# Mutations at the interface of a minibinder with a SpoIIAA-like protein

The target was a SpoIIAA-like protein from Alphaproteobacteria.

Target sequence: MLTILPAPDHVGAYRLSQTLTAEDLDRIMADIDAKLARHEKIGILADLTDFTDMTLAAAWKDARYSLGKLWELRRFPREAVITDKGWLTAFVDLLNPALPFVTVRTFKPQDYEAALTWAGDIEGGPNA

Starting binder sequence: MSFEERKEDLLREIARLELPPFFLPKVEAIFEAMRREGAEDGGRLVYDYLLVFFREYAFVRRNQ

All structures and binding outcomes described here were predicted by computation, and none was measured.

## 1. Mutant E37K/A39L/V52A

With E37K, A39L and V52A, the binder greatly underperformed the starting design in silico. Its E37 had hydrogen-bonded to the backbone of target G86 and W87, whereas A39 and V52 only grazed the target. The mutant could not be placed reliably. Lysine cannot accept hydrogen bonds as glutamate does, which offers one possible explanation.

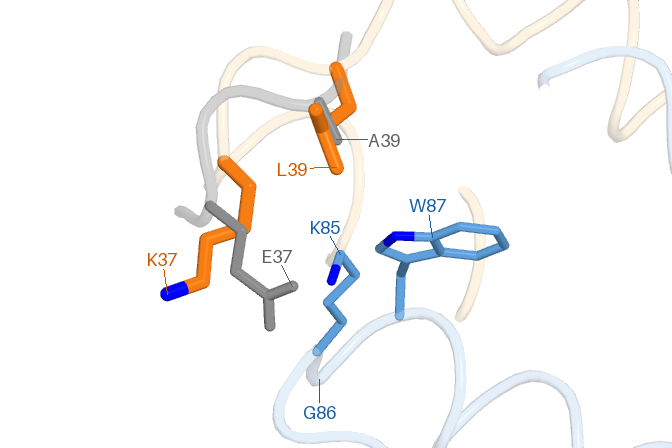
Binder mutations E37K and A39L near target K85, G86 and W87, with old side chains gray, new ones orange and target residues blue. Each close-up shows one of several predicted models, with close polar atoms joined by dashes; the text goes by what most predictions agree on, which may be fewer bonds.

## 2. Mutant E37P/L45Q/V46N

The combination of E37P, L45Q and V46N came out far behind the starting design in the prediction. Binder L45 had rested against target M54 and T55, and binder V46 against target W87. No dependable binding mode emerged, perhaps because two hydrophobic side chains became polar while proline removed the glutamate's hydrogen bonds.

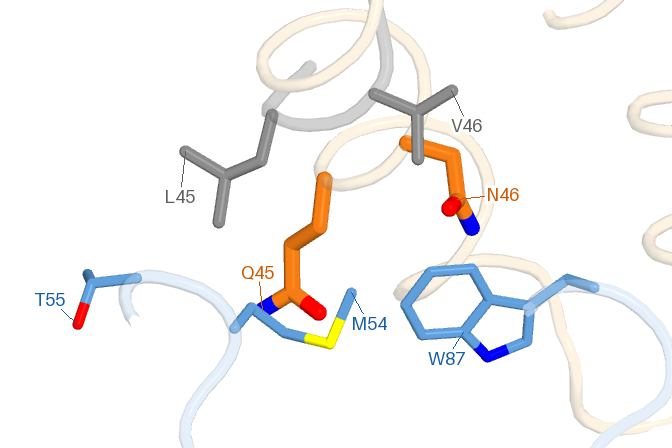
Binder mutations L45Q and V46N beside target M54, T55 and W87.

## 3. Mutant A33L/F54D/Y57I

Introducing A33L, F54D and Y57I decreased predicted affinity sharply. Binder L33 still met target W87, and position 57 moved from target A98 to L99. However, D54 made no lasting contact, and both it and binder F53 lost target L94. Uncovering this leucine may have outweighed a new salt bridge from binder E56 to target R64.

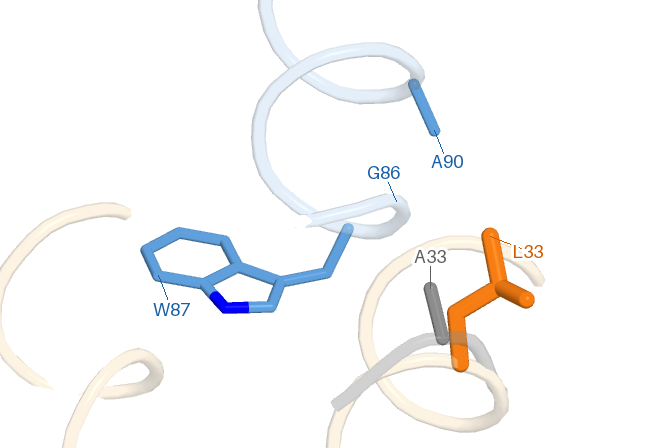
Binder mutation A33L with target G86, W87 and A90.

## 4. Mutant Y49D/V52Q/Y57L

The mutant carrying Y49D, V52Q and Y57L was level with the starting design by the score and was not kept. Binder position 49 exchanged target F91 and L95 for K61, while Q52 and L57 only brushed the target. Placing aspartate near a lysine may have offset the lost aromatic packing.

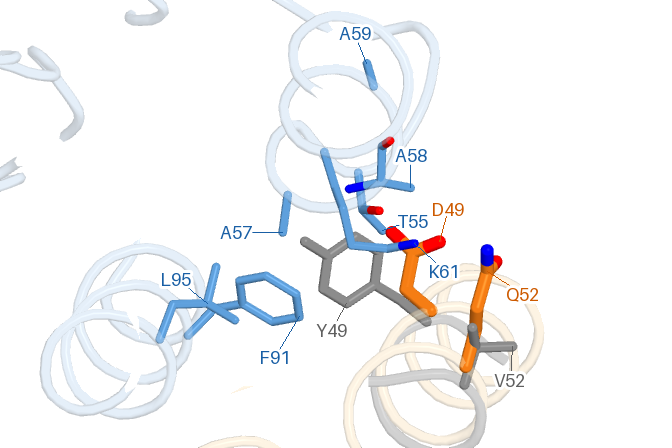
Binder mutations Y49D and V52Q among target residues including K61, F91 and L95.

## 5. Mutant A39L/V46T/Y57W

Together, A39L, V46T and Y57W gave what was expected to be a weaker binder. Binder L39 gained contact with target W87 as T46 largely withdrew from it, and W57 stayed against target A98. Binder Y49 also lost target L95. A polar threonine may suit the tryptophan's surface less well than valine, although its effect was not isolated.

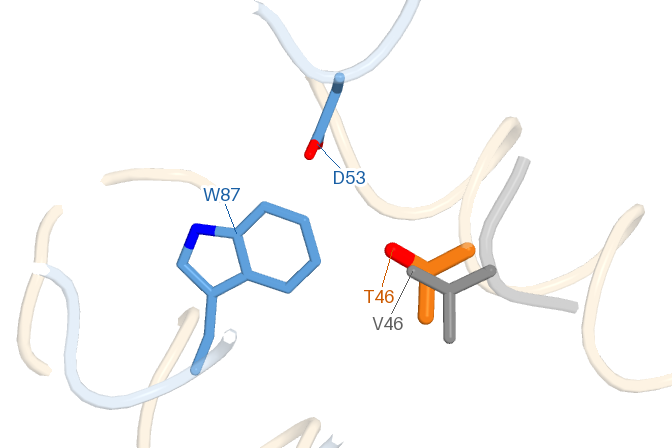
Binder mutation V46T near target D53 and W87.

## 6. Mutant I30V/M34L/V52I

Mutations I30V, M34L and V52I left predicted affinity essentially unchanged, so the starting design remained the best design so far. The shorter binder V30 kept target A90 and F91 but no longer reached L94. Binder L34 took over methionine's contact with target W87, and I52 found no stable partner. These conservative hydrophobic exchanges appeared to be tolerated.

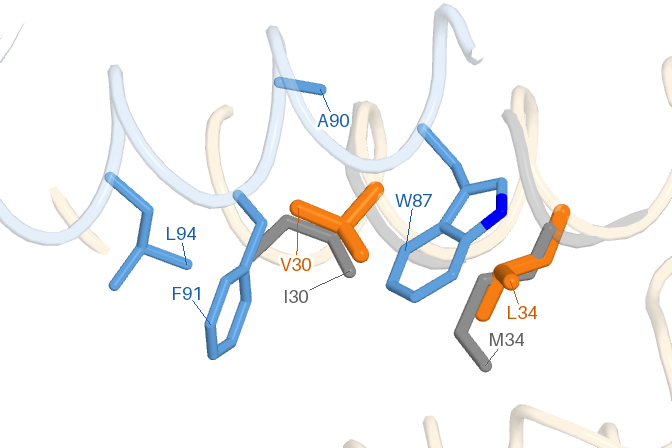
Binder mutations I30V and M34L with target W87, A90, F91 and L94.

## 7. Mutant F22I/L45M

The pair F22I and L45M performed about as well as the starting design in silico and was set aside. Binder position 22 lost target P97, while M45 retained target M54 and traded T55 for A57. The proline contact therefore seemed dispensable here, and flexible, nonpolar methionine a reasonable substitute for leucine.

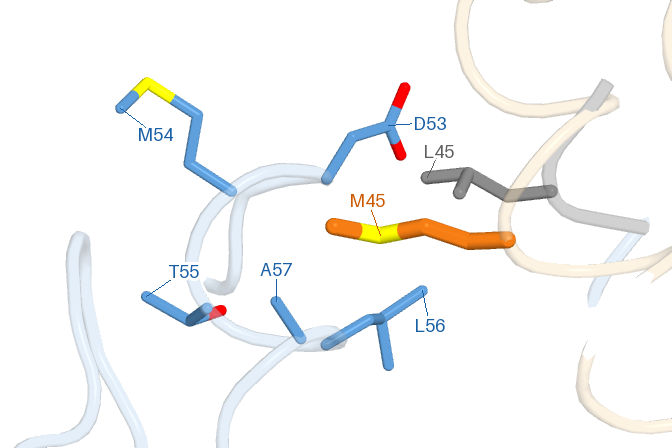
Binder mutation L45M alongside target residues D53 to A57.

## 8. Mutant V46W/Y49M

With V46W and Y49M, the design was inferior by the score. Binder W46 reached target L56, L88 and F91 as well as W87, whereas position 49 left target F91 and L95 for W60. The tryptophan's wider reach brought no net benefit, possibly because its bulk disturbed the surrounding fit.

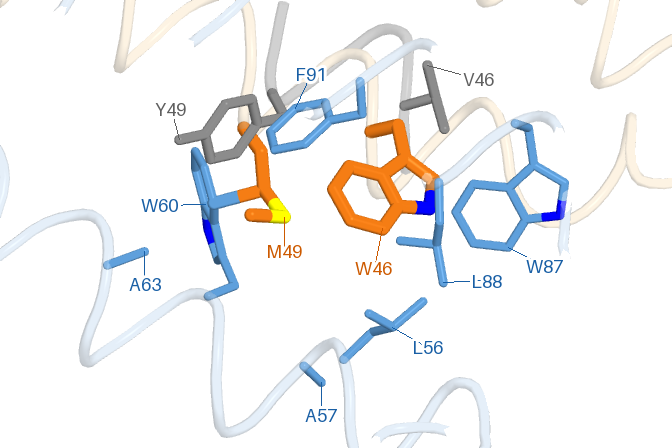
Binder mutations V46W and Y49M amid target residues including L56, W60, W87 and F91.

## 9. Mutant E37H/G42D/F53I

Combining E37H, G42D and F53I produced a large decrease in predicted affinity, and the modelled complex was too uncertain to interpret. Binder F53 had covered target L94, L95 and A98, which a smaller isoleucine might span poorly. The glutamate that bound the target backbone was also gone, and a negative charge replaced a glycine lying near target M54.

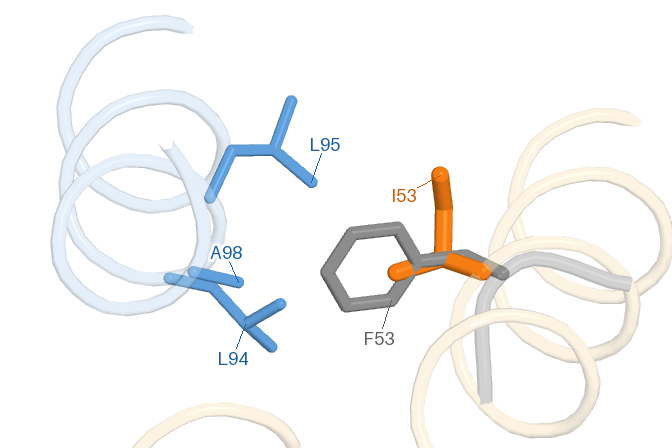
Binder mutation F53I with target L94, L95 and A98, the mutant superimposed on the earlier design's pose.

## 10. Mutant K26M/I30W/A39I

The K26M, I30W and A39I mutant underperformed the starting design by a wide margin in silico and had no trustworthy placement. Binder I30 had sat against target A90, F91 and L94, with binder K26 also touching that leucine. Tryptophan may have been too large for this site, but no reliable contacts were available to confirm it.

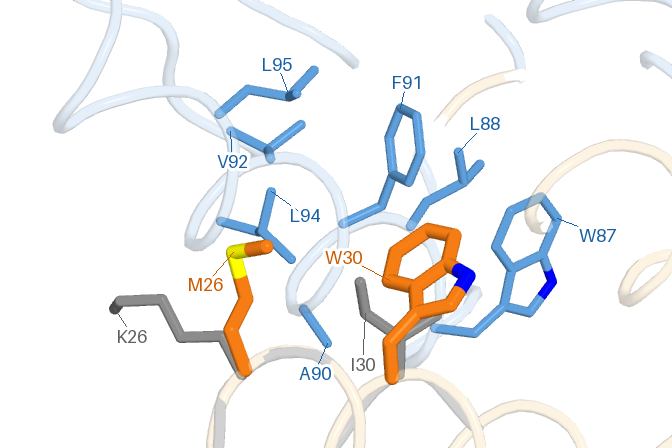
Binder mutations I30W and K26M, overlaid on the earlier design's pose, near target A90, F91 and L94.

## 11. Mutant G42K/Y57L

With G42K and Y57L, the mutant came out far ahead in the prediction and became the best design so far. Where glycine had scarcely reached target M54, binder K42 lay against target T52 and W87. Binder L57 kept target A98 and added L67. The pose shifted, bringing binder L45 onto target F51 and D53, and binder D48 onto target L56, although binder F53 lost target L94.

Lysine's long aliphatic segment can pack against an aromatic ring, and the two mutations plausibly helped the binder's third helix engage a broader surface. Y57L had already appeared in a neutral mutant, which suggested a role for K42, but neither mutation was tested alone.

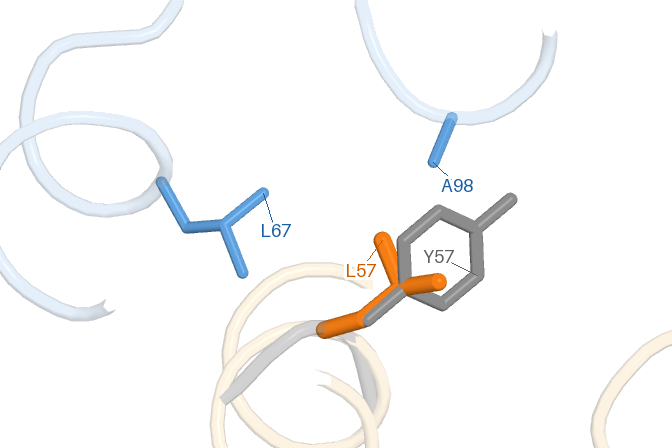
Binder mutation Y57L with target L67 and A98, the old binder superimposed on the new pose.

## 12. Mutant K26L/K42R/L45R

Added to the G42K/Y57L design, K26L, K42R and L45R made it far inferior by the score. No convincing complex was obtained. Binder L45 had nestled among target F51, D53 and M54, where a long, charged arginine may have been hard to accommodate. The contacts of binder K26 with target L94 and P97, and those of binder K42, could also have suffered.

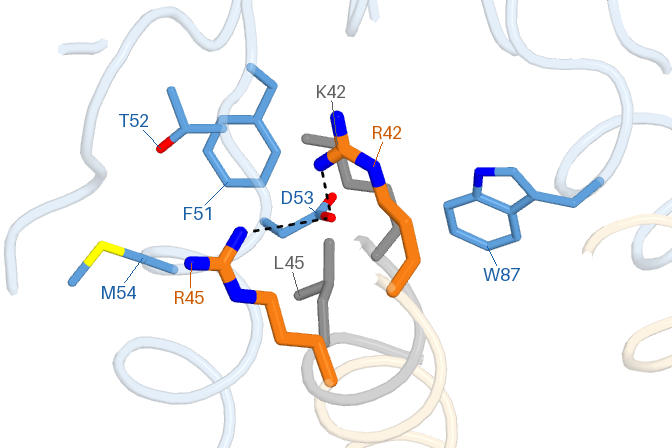
Binder mutations L45R and K42R near target F51 to M54 and W87.

## 13. Mutant E37T/D48Y

The E37T and D48Y mutant was expected to be a much weaker binder than the best design so far. Binder Y48 maintained contact with target L56, but T37 only skimmed target W87 and made neither backbone hydrogen bond. Threonine was probably too short to replace glutamate. Binder K42, E56 and L57 also lost packing against target T52, R64 and A98, respectively, suggesting a wider loosening.

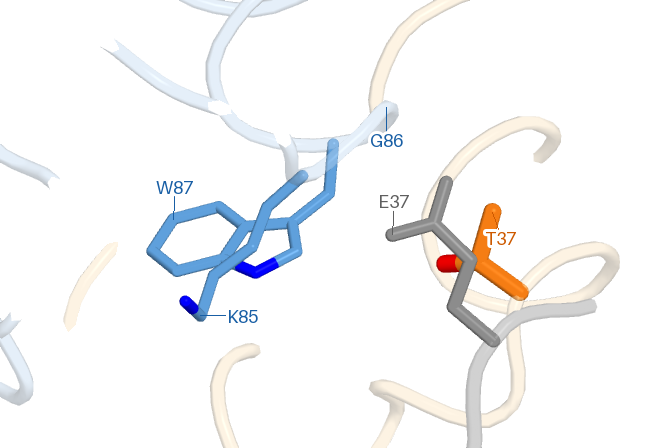
Binder mutation E37T beside target K85, G86 and W87.

## 14. Mutant F23W/L57A/V60M

After F23W, L57A and V60M, predicted affinity decreased steeply. Binder W23 held target L94 but not A98, and neither A57 nor M60 kept a steady contact, although both their predecessors had touched target L67. Releasing this end of the third helix from the target's hydrophobic L67 and A98 was a likely contributor.

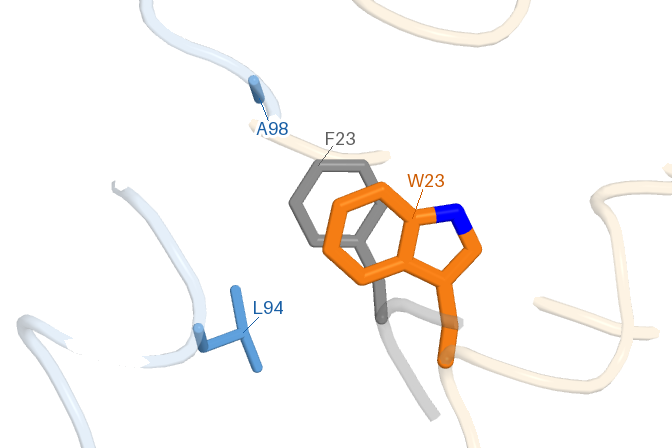
Binder mutation F23W with target L94 and A98.

## 15. Mutant F23Y/D48N/V52I

The set F23Y, D48N and V52I outperformed the G42K/Y57L design in silico and was carried forward. Binder Y23 retained target L94 while losing A98, N48 stayed on target L56, and position 52 moved from target W60 and A63 to A59 and W60. Binder K42 stopped packing against target T52, though it hydrogen-bonded to that residue's backbone.

The contacts did not clearly explain the gain. A neutral amide may be easier to place beside leucine than a carboxylate, and isoleucine offers more nonpolar surface than valine. Unlike in mutant 6, which preceded the shift in pose, binder I52 now reached the target.

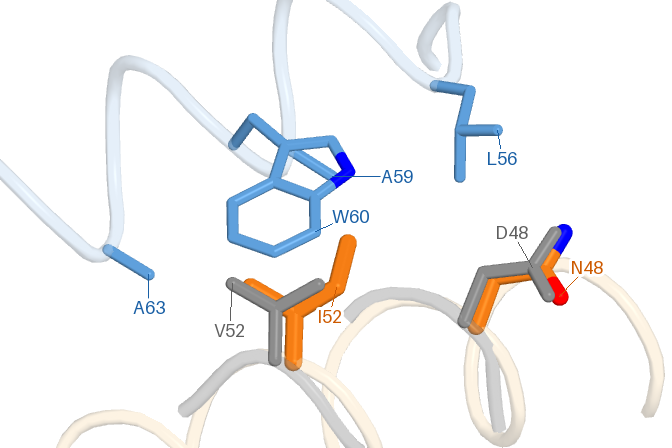
Binder mutations V52I and D48N with target L56, A59, W60 and A63.

## 16. Mutant V27L/I52Y

Mutations V27L and I52Y put the binder behind the new best design so far in the prediction. Binder L27 made fuller contact with target L94, and binder A39 met target W87, but Y52 kept only target W60 and lost A59. The aromatic ring may have fitted this site less well than a compact aliphatic group.

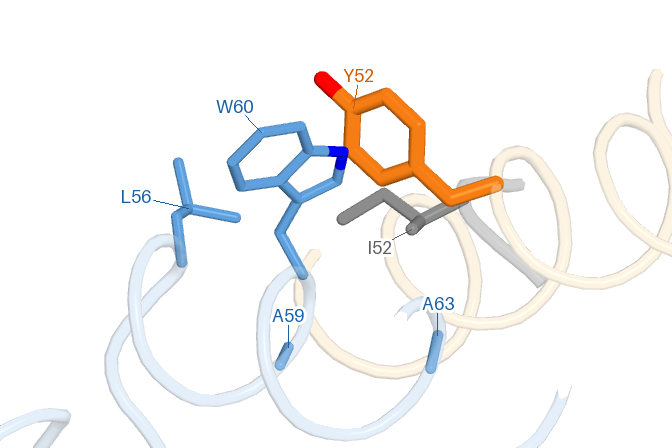
Binder mutation I52Y near target L56, A59, W60 and A63.

## 17. Mutant K26R/L45I/L57I

With K26R, L45I and L57I, the mutant was markedly inferior by the score. Binder R26 preserved the contact with target L94, but I45 lost target F51, and binder I57 and V60 both lost target L67. Isoleucine branches closer to the backbone than leucine, so shape, beyond hydrophobicity alone, appeared to matter at one or both positions.

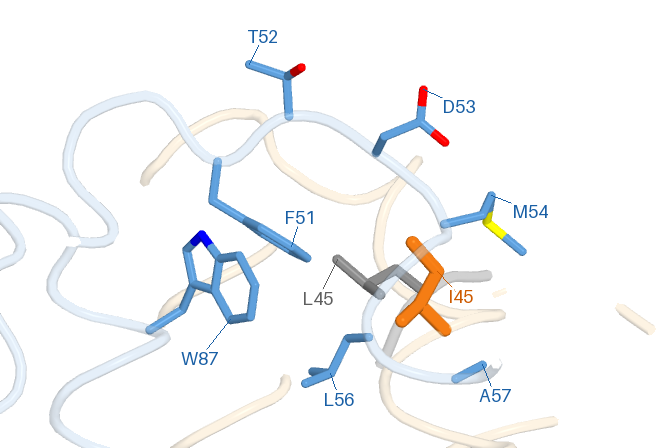
Binder mutation L45I among target residues including F51, D53 and M54.

## 18. Mutant Y23W/K42Y

The Y23W and K42Y mutant underperformed the best design so far in silico. Binder W23 added target A98, and Y42 lay against target T52 and W87 but lacked lysine's hydrogen bond to the T52 backbone. The salt bridge from binder E56 to target R64 also disappeared. The added packing seemingly did not compensate for these polar losses.

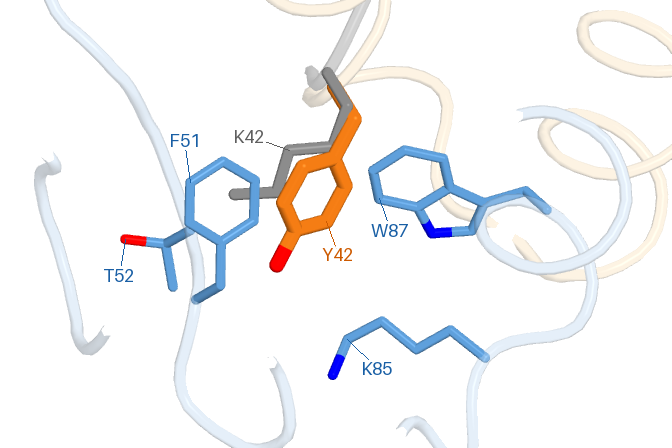
Binder mutation K42Y with target F51, T52, K85 and W87.

## The resulting design and its interface

The best design overall was mutant 15, which carried F23Y, G42K, D48N, V52I and Y57L and was expected to be a far stronger binder than the starting design.

Final binder sequence: MSFEERKEDLLREIARLELPPFYLPKVEAIFEAMRREGAEDKGRLVYNYLLIFFRELAFVRRNQ

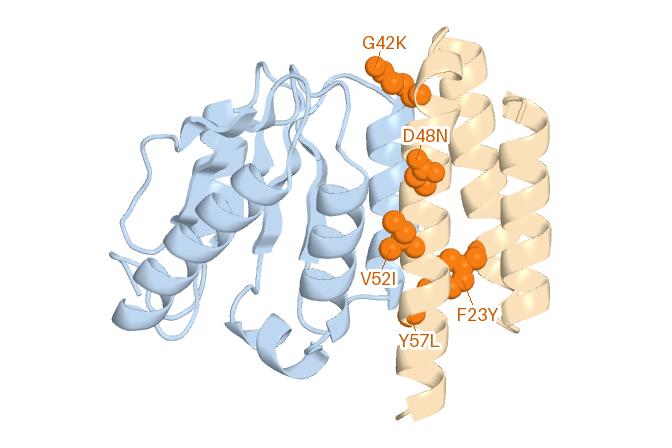
The whole final complex, with the target pale blue, the binder pale orange and side chains that differ from the start as orange spheres.

The predictions favored a binder that covered the target's hydrophobic surface from W87 to A98. Binder A33, M34 and V46 gathered around target W87, I30 and L50 met target F91 and L94, and aromatic residues at binder positions 23, 53 and 54 lay over target L94, L95 and A98. Binder Y49 joined this core and hydrogen-bonded to target D62, although it had seemed replaceable in the starting pose. Along the third helix, the preferred residues were leucine at 45 for target F51 and M54, asparagine at 48 for target L56, isoleucine at 52 for target A59 and W60, and leucine at 57 with valine at 60 for target L67.

The favored polar partners were glutamate at binder position 37 for the target's G86 and W87 backbone, lysine at 42 for its T52 backbone, and glutamate at 56 for its R64. Every mutant that replaced binder E37 fell far behind. Because mutations always came in groups, individual preferences remained inferences. Within that limit, the predictions argued against removing that glutamate, placing polar or charged groups at binder positions 45, 46 or 54, introducing tryptophan at 23, 30 or 46, and exchanging the leucines at 45 and 57 for isoleucine.